# Redesigning an antibody against a DUF2158 protein

The target, a DUF2158 domain-containing protein from Pseudomonadaceae: MHRFVEEKMAKVAPVPCDFILGDTVTVTNGYAVEIQGKKILGFVREIDPEFRPEAFIYLDWDCYWFPVSADKLKLEGRDLTI

The starting antibody Fv: VH: QVQLQESGPGLVKPSETLSLTCTVSGGSVSDDDSLLGWIRQPPGKGLEWIGSIFDDEPTAYNPSLKSRVTISVDTSKNQFSLKMNSMTAADTAVYYCARRDNDSDGVPIPPYLFFFAYWGQGTLVTVSS VL: QSALTQPPSVSGAPGQRVAISCTGSSANIEGGSYVHWYQQLPRTAPKLLIYGNKYRPSGVPDRFSGSQSGTSASLVITGLQPEDEADYFCQSEDGGFFSLVFGTGTKVTVL

Predicted complex (target, then binder):
């Protein structure tokens, strides 16, 4: 996880996005199952404009190398004390 | 050029564990941004993804198989392996190992494109008493 | 796990155009997932034809093209050749279950 976060993730989204690094979100998967309490670890790095991802947000779930799109997320909390 | 070769037994008894190995040549199983996978195909049927490893990250598994499948990497032998417990006749299939590199002809491939450019020739595994 | 739906078969004469649909859902294609395509000749391993919806790797003829719109993707073969007789599979991902999903497969017959 640590190497992937530091080496492969961006701290800022590649497109306009309502979410920021460290937000706590509820993710709704394609089967309408809600999964609460997930933290945003980072974002996909834009490598090539031709491959602009719709799924670009990394979460702290088991297979953290699978990104999700912002329309699957709902903000639960944001820590403003950082 | 990357080449993949499956090896392992062609016959497995019901309830026993399948163990297959994929040997990679012309590339490294630990190459940055590489995707490794196991896919199977029952005779005359379609392709079913079993699981994949991206770099040295946690393995992703087909949810219907996850409880009995383990995929692992041996970097010293440049191999990756599949173990599948509790085999039944429904598991009879050709088993393929497969790989995507981090580029296509020198053009970088984004890591979030999950596909397989290189495939082994496949090995038939029959589950029979 | 949901499979991507493809027609079981399509056919055409040499030189004709055939199209193969790949239909998914908001869990995969519509949800921002890319679509990839494979050709499988009889008794051989699958071969990558298209990745990232529309890109051809080196060595794939330009008579193969791909596109994606909404819940659906399409592989088009123009100038159909006898050697194109094969099974064709689409593939995408389901981020909700950290899985890759293949289509049901389409047999292309050259008449």
């Amino acid at each position: 996880m640590h190497r992937f976060v530091e080496e492969k993730m961006a701290k800022v989204a590649p497109v306009p996005c309502d979410f920021i690094l460290g937000d706590t979100v509820t993710v709704t998967n394609g089967y309408a199952v809600e999964i609460q309490g997930k933290k945003i670890l980072g974002f996909v790095r834009e490598i090539d404009p031709e491959f602009r991802p719709e799924a670009f947000i990394y979460l702290d779930w088991d297979c953290y190398w699978f990104p999700v799109s912002a329309d699957k997320l709902k903000l639960e909390g944001r820590d403003l004390t950082i | 050029q990357v080449q993949l070769q499956e090896s392992g037994p062609g016959l497995v008894k019901p309830s026993e564990t399948l163990s297959l190995t994929c040997t990679v040549s012309g590339g490294s199983v630990s190459d940055d941004d590489s995707l490794l996978g196991w896919i199977r195909q029952p005779p005359g049927k379609g392709l079913e993804w079993i699981g994949s490893i991206f770099d040295d990250e946690p393995t992703a598994y087909n949810p219907s198989l996850k409880s009995r499948v383990t995929i692992s990497v041996d970097t010293s032998k440049n191999q990756f392996s599949l173990k599948m417990n509790s085999m039944t006749a429904a598991d009879t299939a050709v088993y393929y190992c497969a790989r995507r590199d981090n580029d296509s002809d020198g053009v970088p491939i984004p890591p979030y494109l999950f596909f397989f450019a290189y495939w082994g020739q496949g090995t038939l595994v029959t589950v029979s008493s | 796990q949901s499979a991507l739906t493809q027609p079981p078969s399509v056919s055409g004469a040499p030189g004709q155009r055939v199209a193969i649909s790949c239909t998914g859902s908001s869990a995969n294609i519509e949800g921002g997932s890319y679509v990839h395509w494979y050709q499988q000749l009889p008794r051989t391993a699958p071969k990558l034809l298209i990745y990232g919806n529309k890109y051809r790797p080196s060595g794939v003829p330009d008579r193969f093209s791909g596109s994606q719109s909404g819940t659906s993707a399409s592989l088009v073969i123009t100038g159909l050749q006898p050697e194109d007789e094969a099974d064709y599979f689409c593939q995408s991902e389901d981020g909700g279950f950290f899985s890759l999903v293949f289509g049901t497969g389409t047999k292309v017959t050259v008449l």

The site combines the target's helical Arg3, Phe4 and Lys8 with loops carrying Tyr31, Phe51 and the aromatic stretch Tyr64, Trp65 and Phe66. Antibody residues are marked HC (heavy chain) or LC (light chain) and numbered sequentially along each chain; unmarked residues are the target's. Every structure and every shift in binding here is computed, not measured.

## Round 1: HC E57R + LC F97I

Would ordering HC E57R + LC F97I give you a better predicted binder than the starting design? No, a far worse one.

HC Glu57 lies against Phe4, Tyr64 and Trp65 and hydrogen-bonds to Tyr64, while LC Phe97 rests on Tyr31. The variant cannot be placed reliably. Reversing a charge near the target's basic helix may be costly, but either change could be responsible.

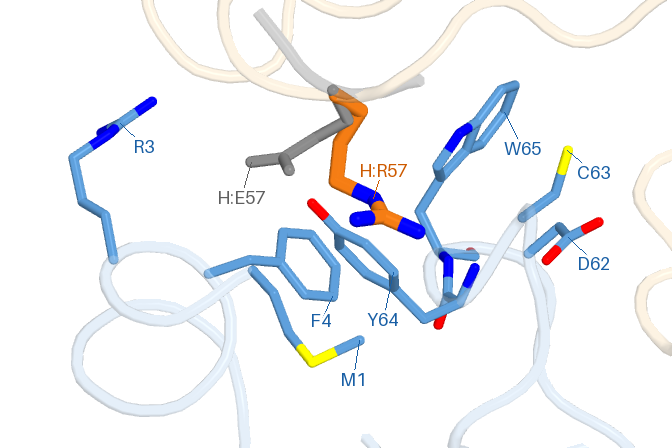
HC E57R is overlaid on the earlier pose near Phe4, Tyr64 and Trp65, with the old side chain gray, the new one orange and target residues blue. Throughout, dashed lines are the polar contacts of just the one model drawn; the discussion ignores those that don't recur across predictions.

## Round 2: HC L113I + LC Y55F

Is the HC L113I + LC Y55F variant predicted to bind more strongly than the current lead? No, far more weakly.

Both original residues touch Phe51, and LC Tyr55 also hydrogen-bonds to Glu50. Phenylalanine lacks the hydroxyl for such a bond, and isoleucine branches closer to the backbone than leucine. With no dependable pose, their effects cannot be separated.

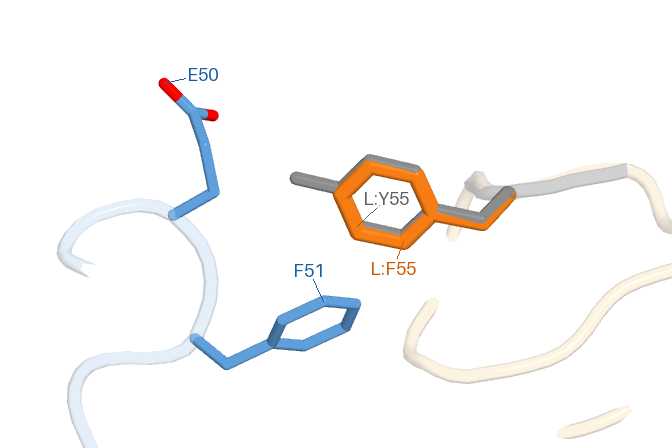
LC Y55F is overlaid on the earlier pose beside Glu50 and Phe51.

## Round 3: HC P58S

Going by predicted binding, should you keep or toss HC P58S? Toss it; binding worsens sharply.

HC Pro58, in CDR-H2, sits against Tyr64, and its backbone hydrogen-bonds to Trp65. The serine variant's position is uncertain. Serine could make the same backbone bond, so the missing ingredient is probably proline's stiff, nonpolar ring.

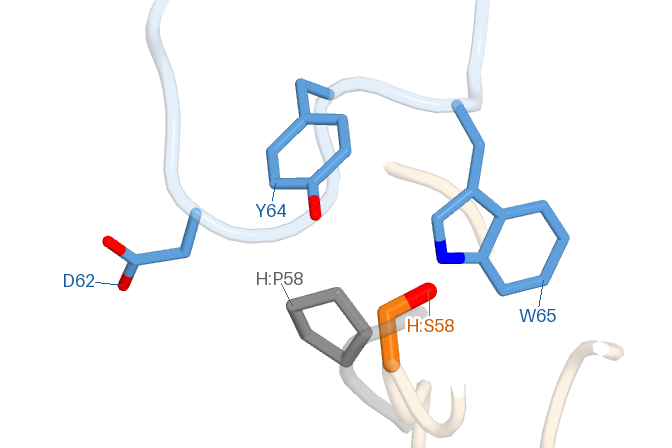
HC P58S is overlaid on the earlier pose near Tyr64 and Trp65.

## Round 4: HC P111I

How does HC P111I alter the modelled interaction? It enhances it, and this variant becomes the current lead.

At this CDR-H3 position, proline touches Ile47, whereas isoleucine reaches Phe4. A longer, branched hydrocarbon plausibly covers that aromatic ring well enough to repay the exchange.

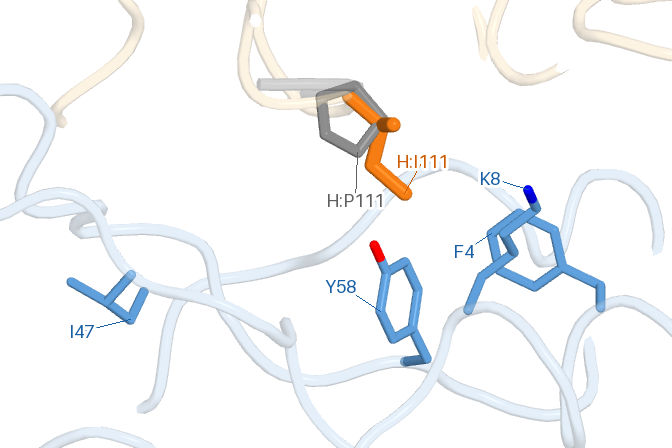
HC P111I is shown with Phe4, Lys8, Ile47 and Tyr58.

## Round 5: HC P58L + HC N102G

Does predicted binding survive HC P58L + HC N102G intact? No, it weakens greatly.

HC Pro58 again gives up its ring beside Tyr64, while HC Asn102 has no lasting contact to lose. No trustworthy pose emerges. As with serine, lost rigidity is a reasonable suspect, though the glycine could also loosen CDR-H3.

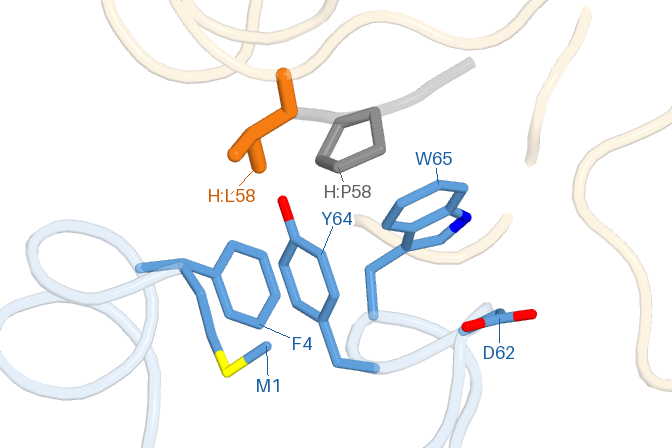
HC P58L is shown near Phe4, Tyr64 and Trp65.

## Round 6: HC Y112D

Would HC Y112D give you a better binder, by prediction? No, a much worse one.

HC Tyr112 nestles among Val44, Phe51, Pro53 and Pro67 and hydrogen-bonds to the Phe51 backbone. Aspartate keeps only Val44, and the salt bridge from HC Asp56 to Arg3 also disappears. A short, charged group seems ill-suited to this nonpolar patch.

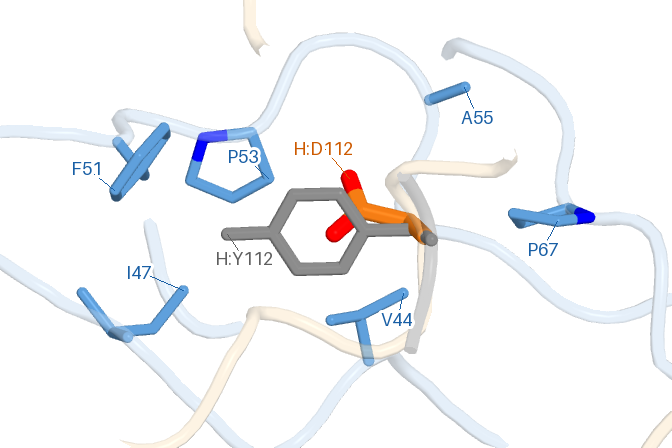
HC Y112D is shown among Val44, Phe51, Pro53 and Pro67.

## Round 7: HC F114P

Is the HC F114P variant expected to be stronger than the current lead? No, far weaker.

HC Phe114 spans Trp65, Phe66 and Pro67; with proline, the complex cannot be modelled with confidence. Proline removes a broad aromatic face and restricts the backbone, and either could disrupt CDR-H3.

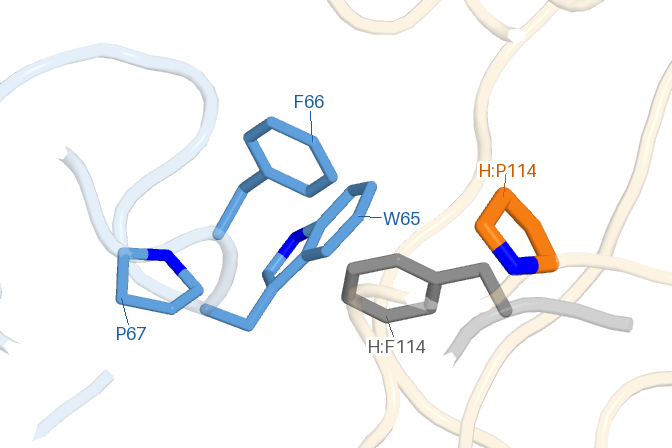
HC F114P is shown beside Trp65, Phe66 and Pro67.

## Round 8: LC F98Y

Is LC F98Y one to keep or toss? Either would do, as predicted binding is about the same; the current lead stays.

Both rings contact Trp61, Cys63 and Phe66, so the hydroxyl appears tolerated. Elsewhere, HC Pro110 gains Ile47 and LC Gly32 forms a backbone hydrogen bond with Ala55, while HC Asp55 loses its salt bridge to Lys8.

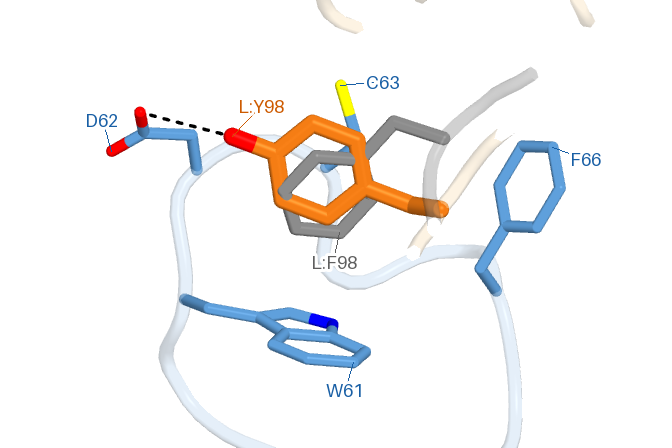
LC F98Y is shown with Trp61, Cys63 and Phe66.

## Round 9: HC D33Y

What does HC D33Y do to the computed interaction? It diminishes it.

HC Asp33, in CDR-H1, forms a salt bridge with Lys8. Tyrosine leans on the lysine but cannot balance its charge, a likely cost. Farther away, LC Tyr51 loses Phe51 and LC Tyr55 loses Glu50, which may contribute.

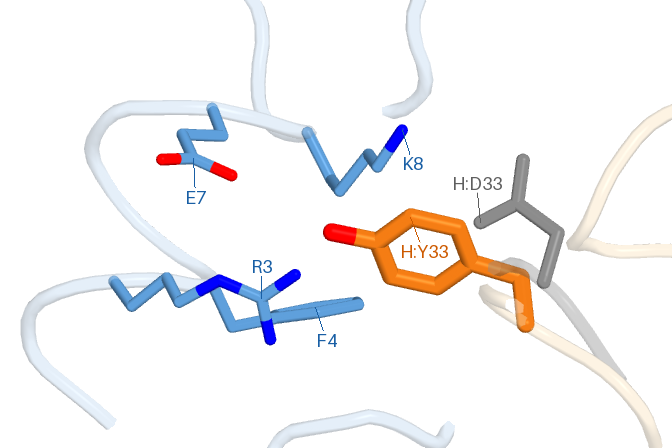
HC D33Y is shown near Arg3, Phe4, Glu7 and Lys8.

## Round 10: HC L113I

Does modelled binding come through HC L113I alone intact? No, it weakens.

Isoleucine still touches Phe51, as leucine does, but LC Tyr34 loses Pro53. Branching near the backbone may nudge the neighboring loops, so even an isomer can fit less well. This could account for part of the larger drop in round 2.

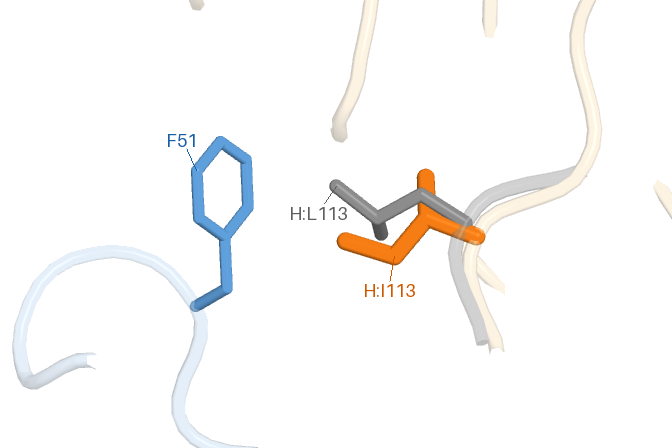
HC L113I is shown beside Phe51.

## Round 11: HC V107R + LC F97N

Would ordering HC V107R + LC F97N get you a better predicted binder? Yes, and both changes join the current lead.

Going into this round, neither HC Val107 nor LC Phe97 holds a steady contact. The arginine now grazes Asp48, whose charge complements it, and the asparagine settles against Tyr31. Either or both may supply the gain.

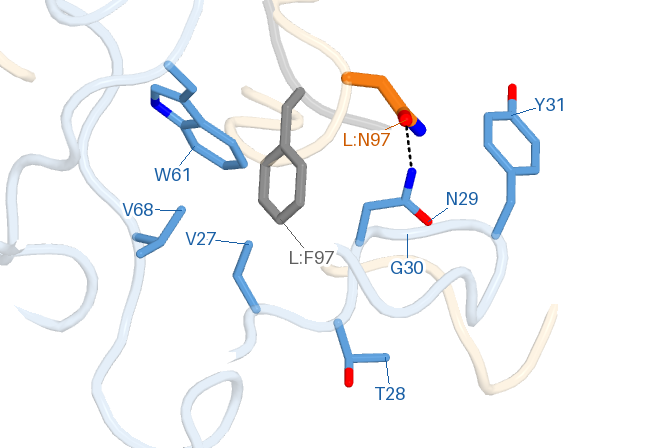
LC F97N is shown near Asn29, Gly30 and Tyr31.

## Round 12: HC D56Q

Is HC D56Q predicted to bind more strongly than the current lead? No, about equally, so it is not adopted.

HC Asp56 pairs with Arg3, while neutral glutamine makes no persistent contact. This salt bridge seems dispensable, perhaps because water competes well for both charges.

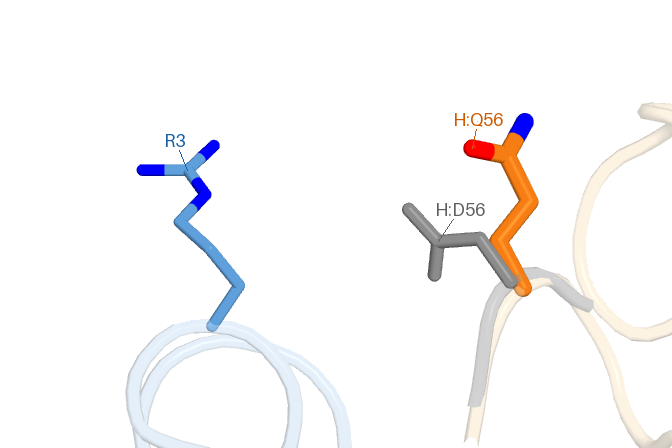
HC D56Q is shown beside Arg3.

## Round 13: HC F114P + LC G95S

Should you keep or toss HC F114P + LC G95S? Toss it; predicted binding falls steeply.

HC Phe114 contacts Trp65 and Phe66, but proline holds neither. LC Gly95 skims Trp61, Phe66, Pro67 and Val68; serine skims Asn29, Gly30 and Phe66. The antibody shifts, gaining contacts at Arg52 and Tyr31, while HC Leu35 leaves Trp65 and HC Glu57 stops resting on Phe4 and Tyr64. Round 7 suggests the proline alone could explain the drop.

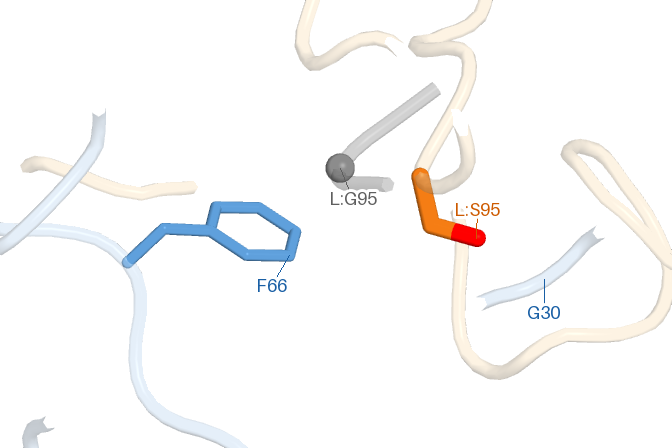
LC G95S is shown near Gly30 and Phe66, with the earlier binder overlaid on the variant's pose.

## Round 14: HC F54I + LC N28P

How does HC F54I + LC N28P affect the predicted interaction? It leaves it essentially unaltered, and the current lead stands.

HC Phe54 touches Phe4 and Trp65, and isoleucine retains only Trp65. LC position 28 has no steady contact either way. LC Tyr34 gains Phe51 as HC Asp55 loses its bridge to Lys8, so gains and losses may cancel.

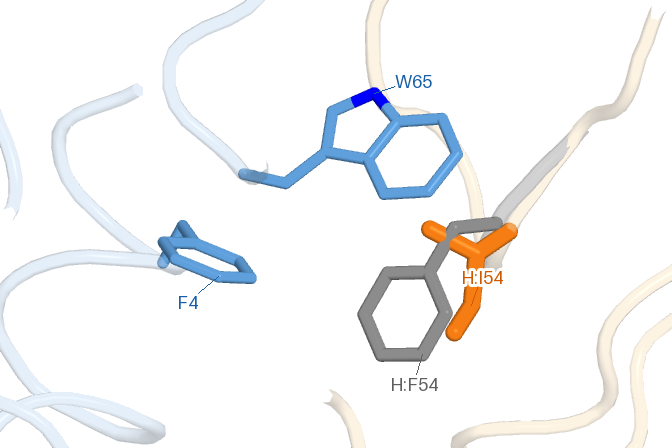
HC F54I is shown with Phe4 and Trp65.

## Round 15: LC G95A

Does predicted binding survive LC G95A? Yes, at about the same level, so the current lead is unchanged.

Where glycine only brushes the target, alanine's methyl rests on Phe66, and LC Tyr34 picks up Phe51. This CDR-L3 position has room for a side chain, but a methyl apparently adds too little to matter.

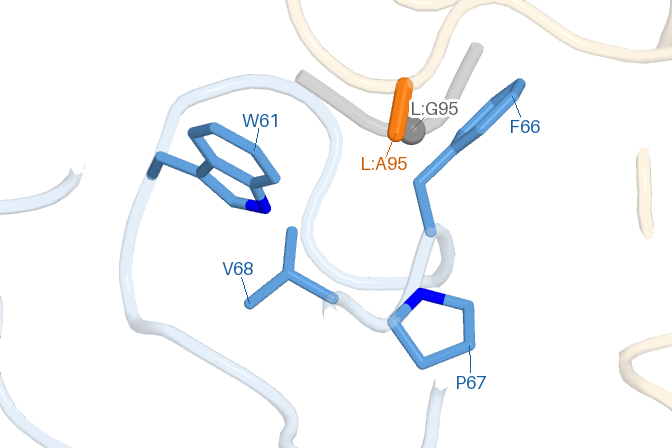
LC G95A is shown with Trp61, Phe66, Pro67 and Val68.

## Round 16: HC P108M

Would HC P108M give you a better binder in the model? No, an equivalent one, which is set aside.

Proline and methionine both make only glancing contact with Ile47, though LC Tyr34 again gains Phe51. Extra nonpolar length seems to offer little where it finds no surface to cover.

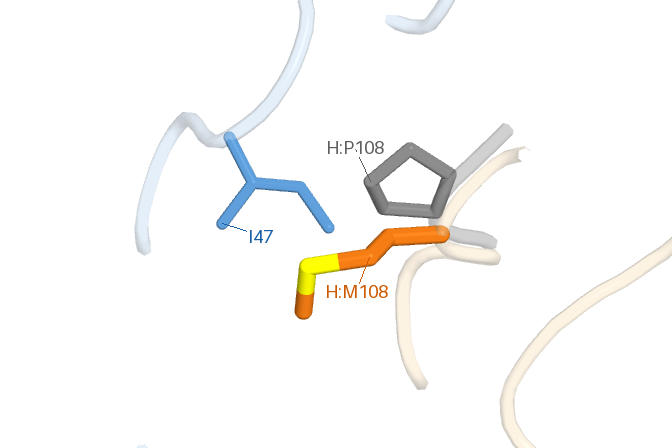
HC P108M is shown beside Ile47.

## Round 17: LC G95Y

Is the LC G95Y variant computed to be stronger than the current lead? Yes, stronger, and it takes the lead.

Tyrosine replaces glycine's faint contacts by lying against Ala55, Phe66 and Pro67. LC Tyr34 loses Pro53 and LC Leu100 loses Phe66, but the large ring probably compensates by filling space that alanine cannot reach.

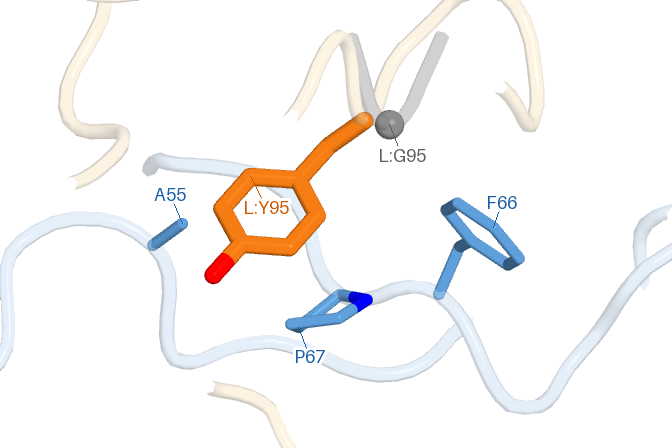
LC G95Y is shown against Ala55, Phe66 and Pro67.

## The resulting design

The best design carries HC V107R + HC P111I + LC G95Y + LC F97N and is predicted to bind far better than the start. In its confidently modelled interface, HC Arg107 forms a salt bridge with Asp48, and LC Asn97 hydrogen-bonds to the Gly30 backbone.

Its sequence: VH: QVQLQESGPGLVKPSETLSLTCTVSGGSVSDDDSLLGWIRQPPGKGLEWIGSIFDDEPTAYNPSLKSRVTISVDTSKNQFSLKMNSMTAADTAVYYCARRDNDSDGRPIPIYLFFFAYWGQGTLVTVSS VL: QSALTQPPSVSGAPGQRVAISCTGSSANIEGGSYVHWYQQLPRTAPKLLIYGNKYRPSGVPDRFSGSQSGTSASLVITGLQPEDEADYFCQSEDYGNFSLVFGTGTKVTVL

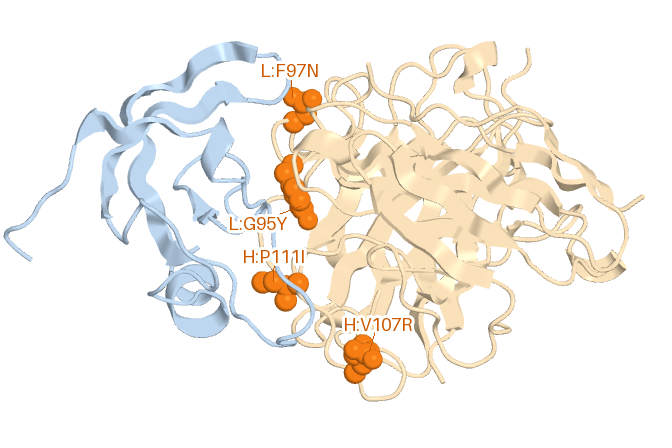
The whole final complex shows the target in pale blue, the binder in pale orange and the changed side chains as orange spheres.

## What this target wants

The predictions favor broad nonpolar coverage of the target's rings: tyrosine at HC 112 over Val44, Pro53 and Pro67, phenylalanine at HC 114 on Trp65 and Phe66, and leucine at HC 113 on Phe51. They also favor proline at HC 58 beside Tyr64, isoleucine at HC 111 against Phe4, tyrosine at LC 95, and either phenylalanine or tyrosine at LC 98.

Charge helps selectively in these models. Aspartate at HC 33 is preferred opposite Lys8, whereas the one at HC 56 is replaceable. Arginine at HC 107 and asparagine at LC 97 are supported only as a pair.

The predictions argue against replacing HC Pro58, or placing aspartate at HC 112, isoleucine at HC 113 or proline at HC 114. HC Glu57 and LC Tyr55 are prudent to keep, although neither is changed on its own.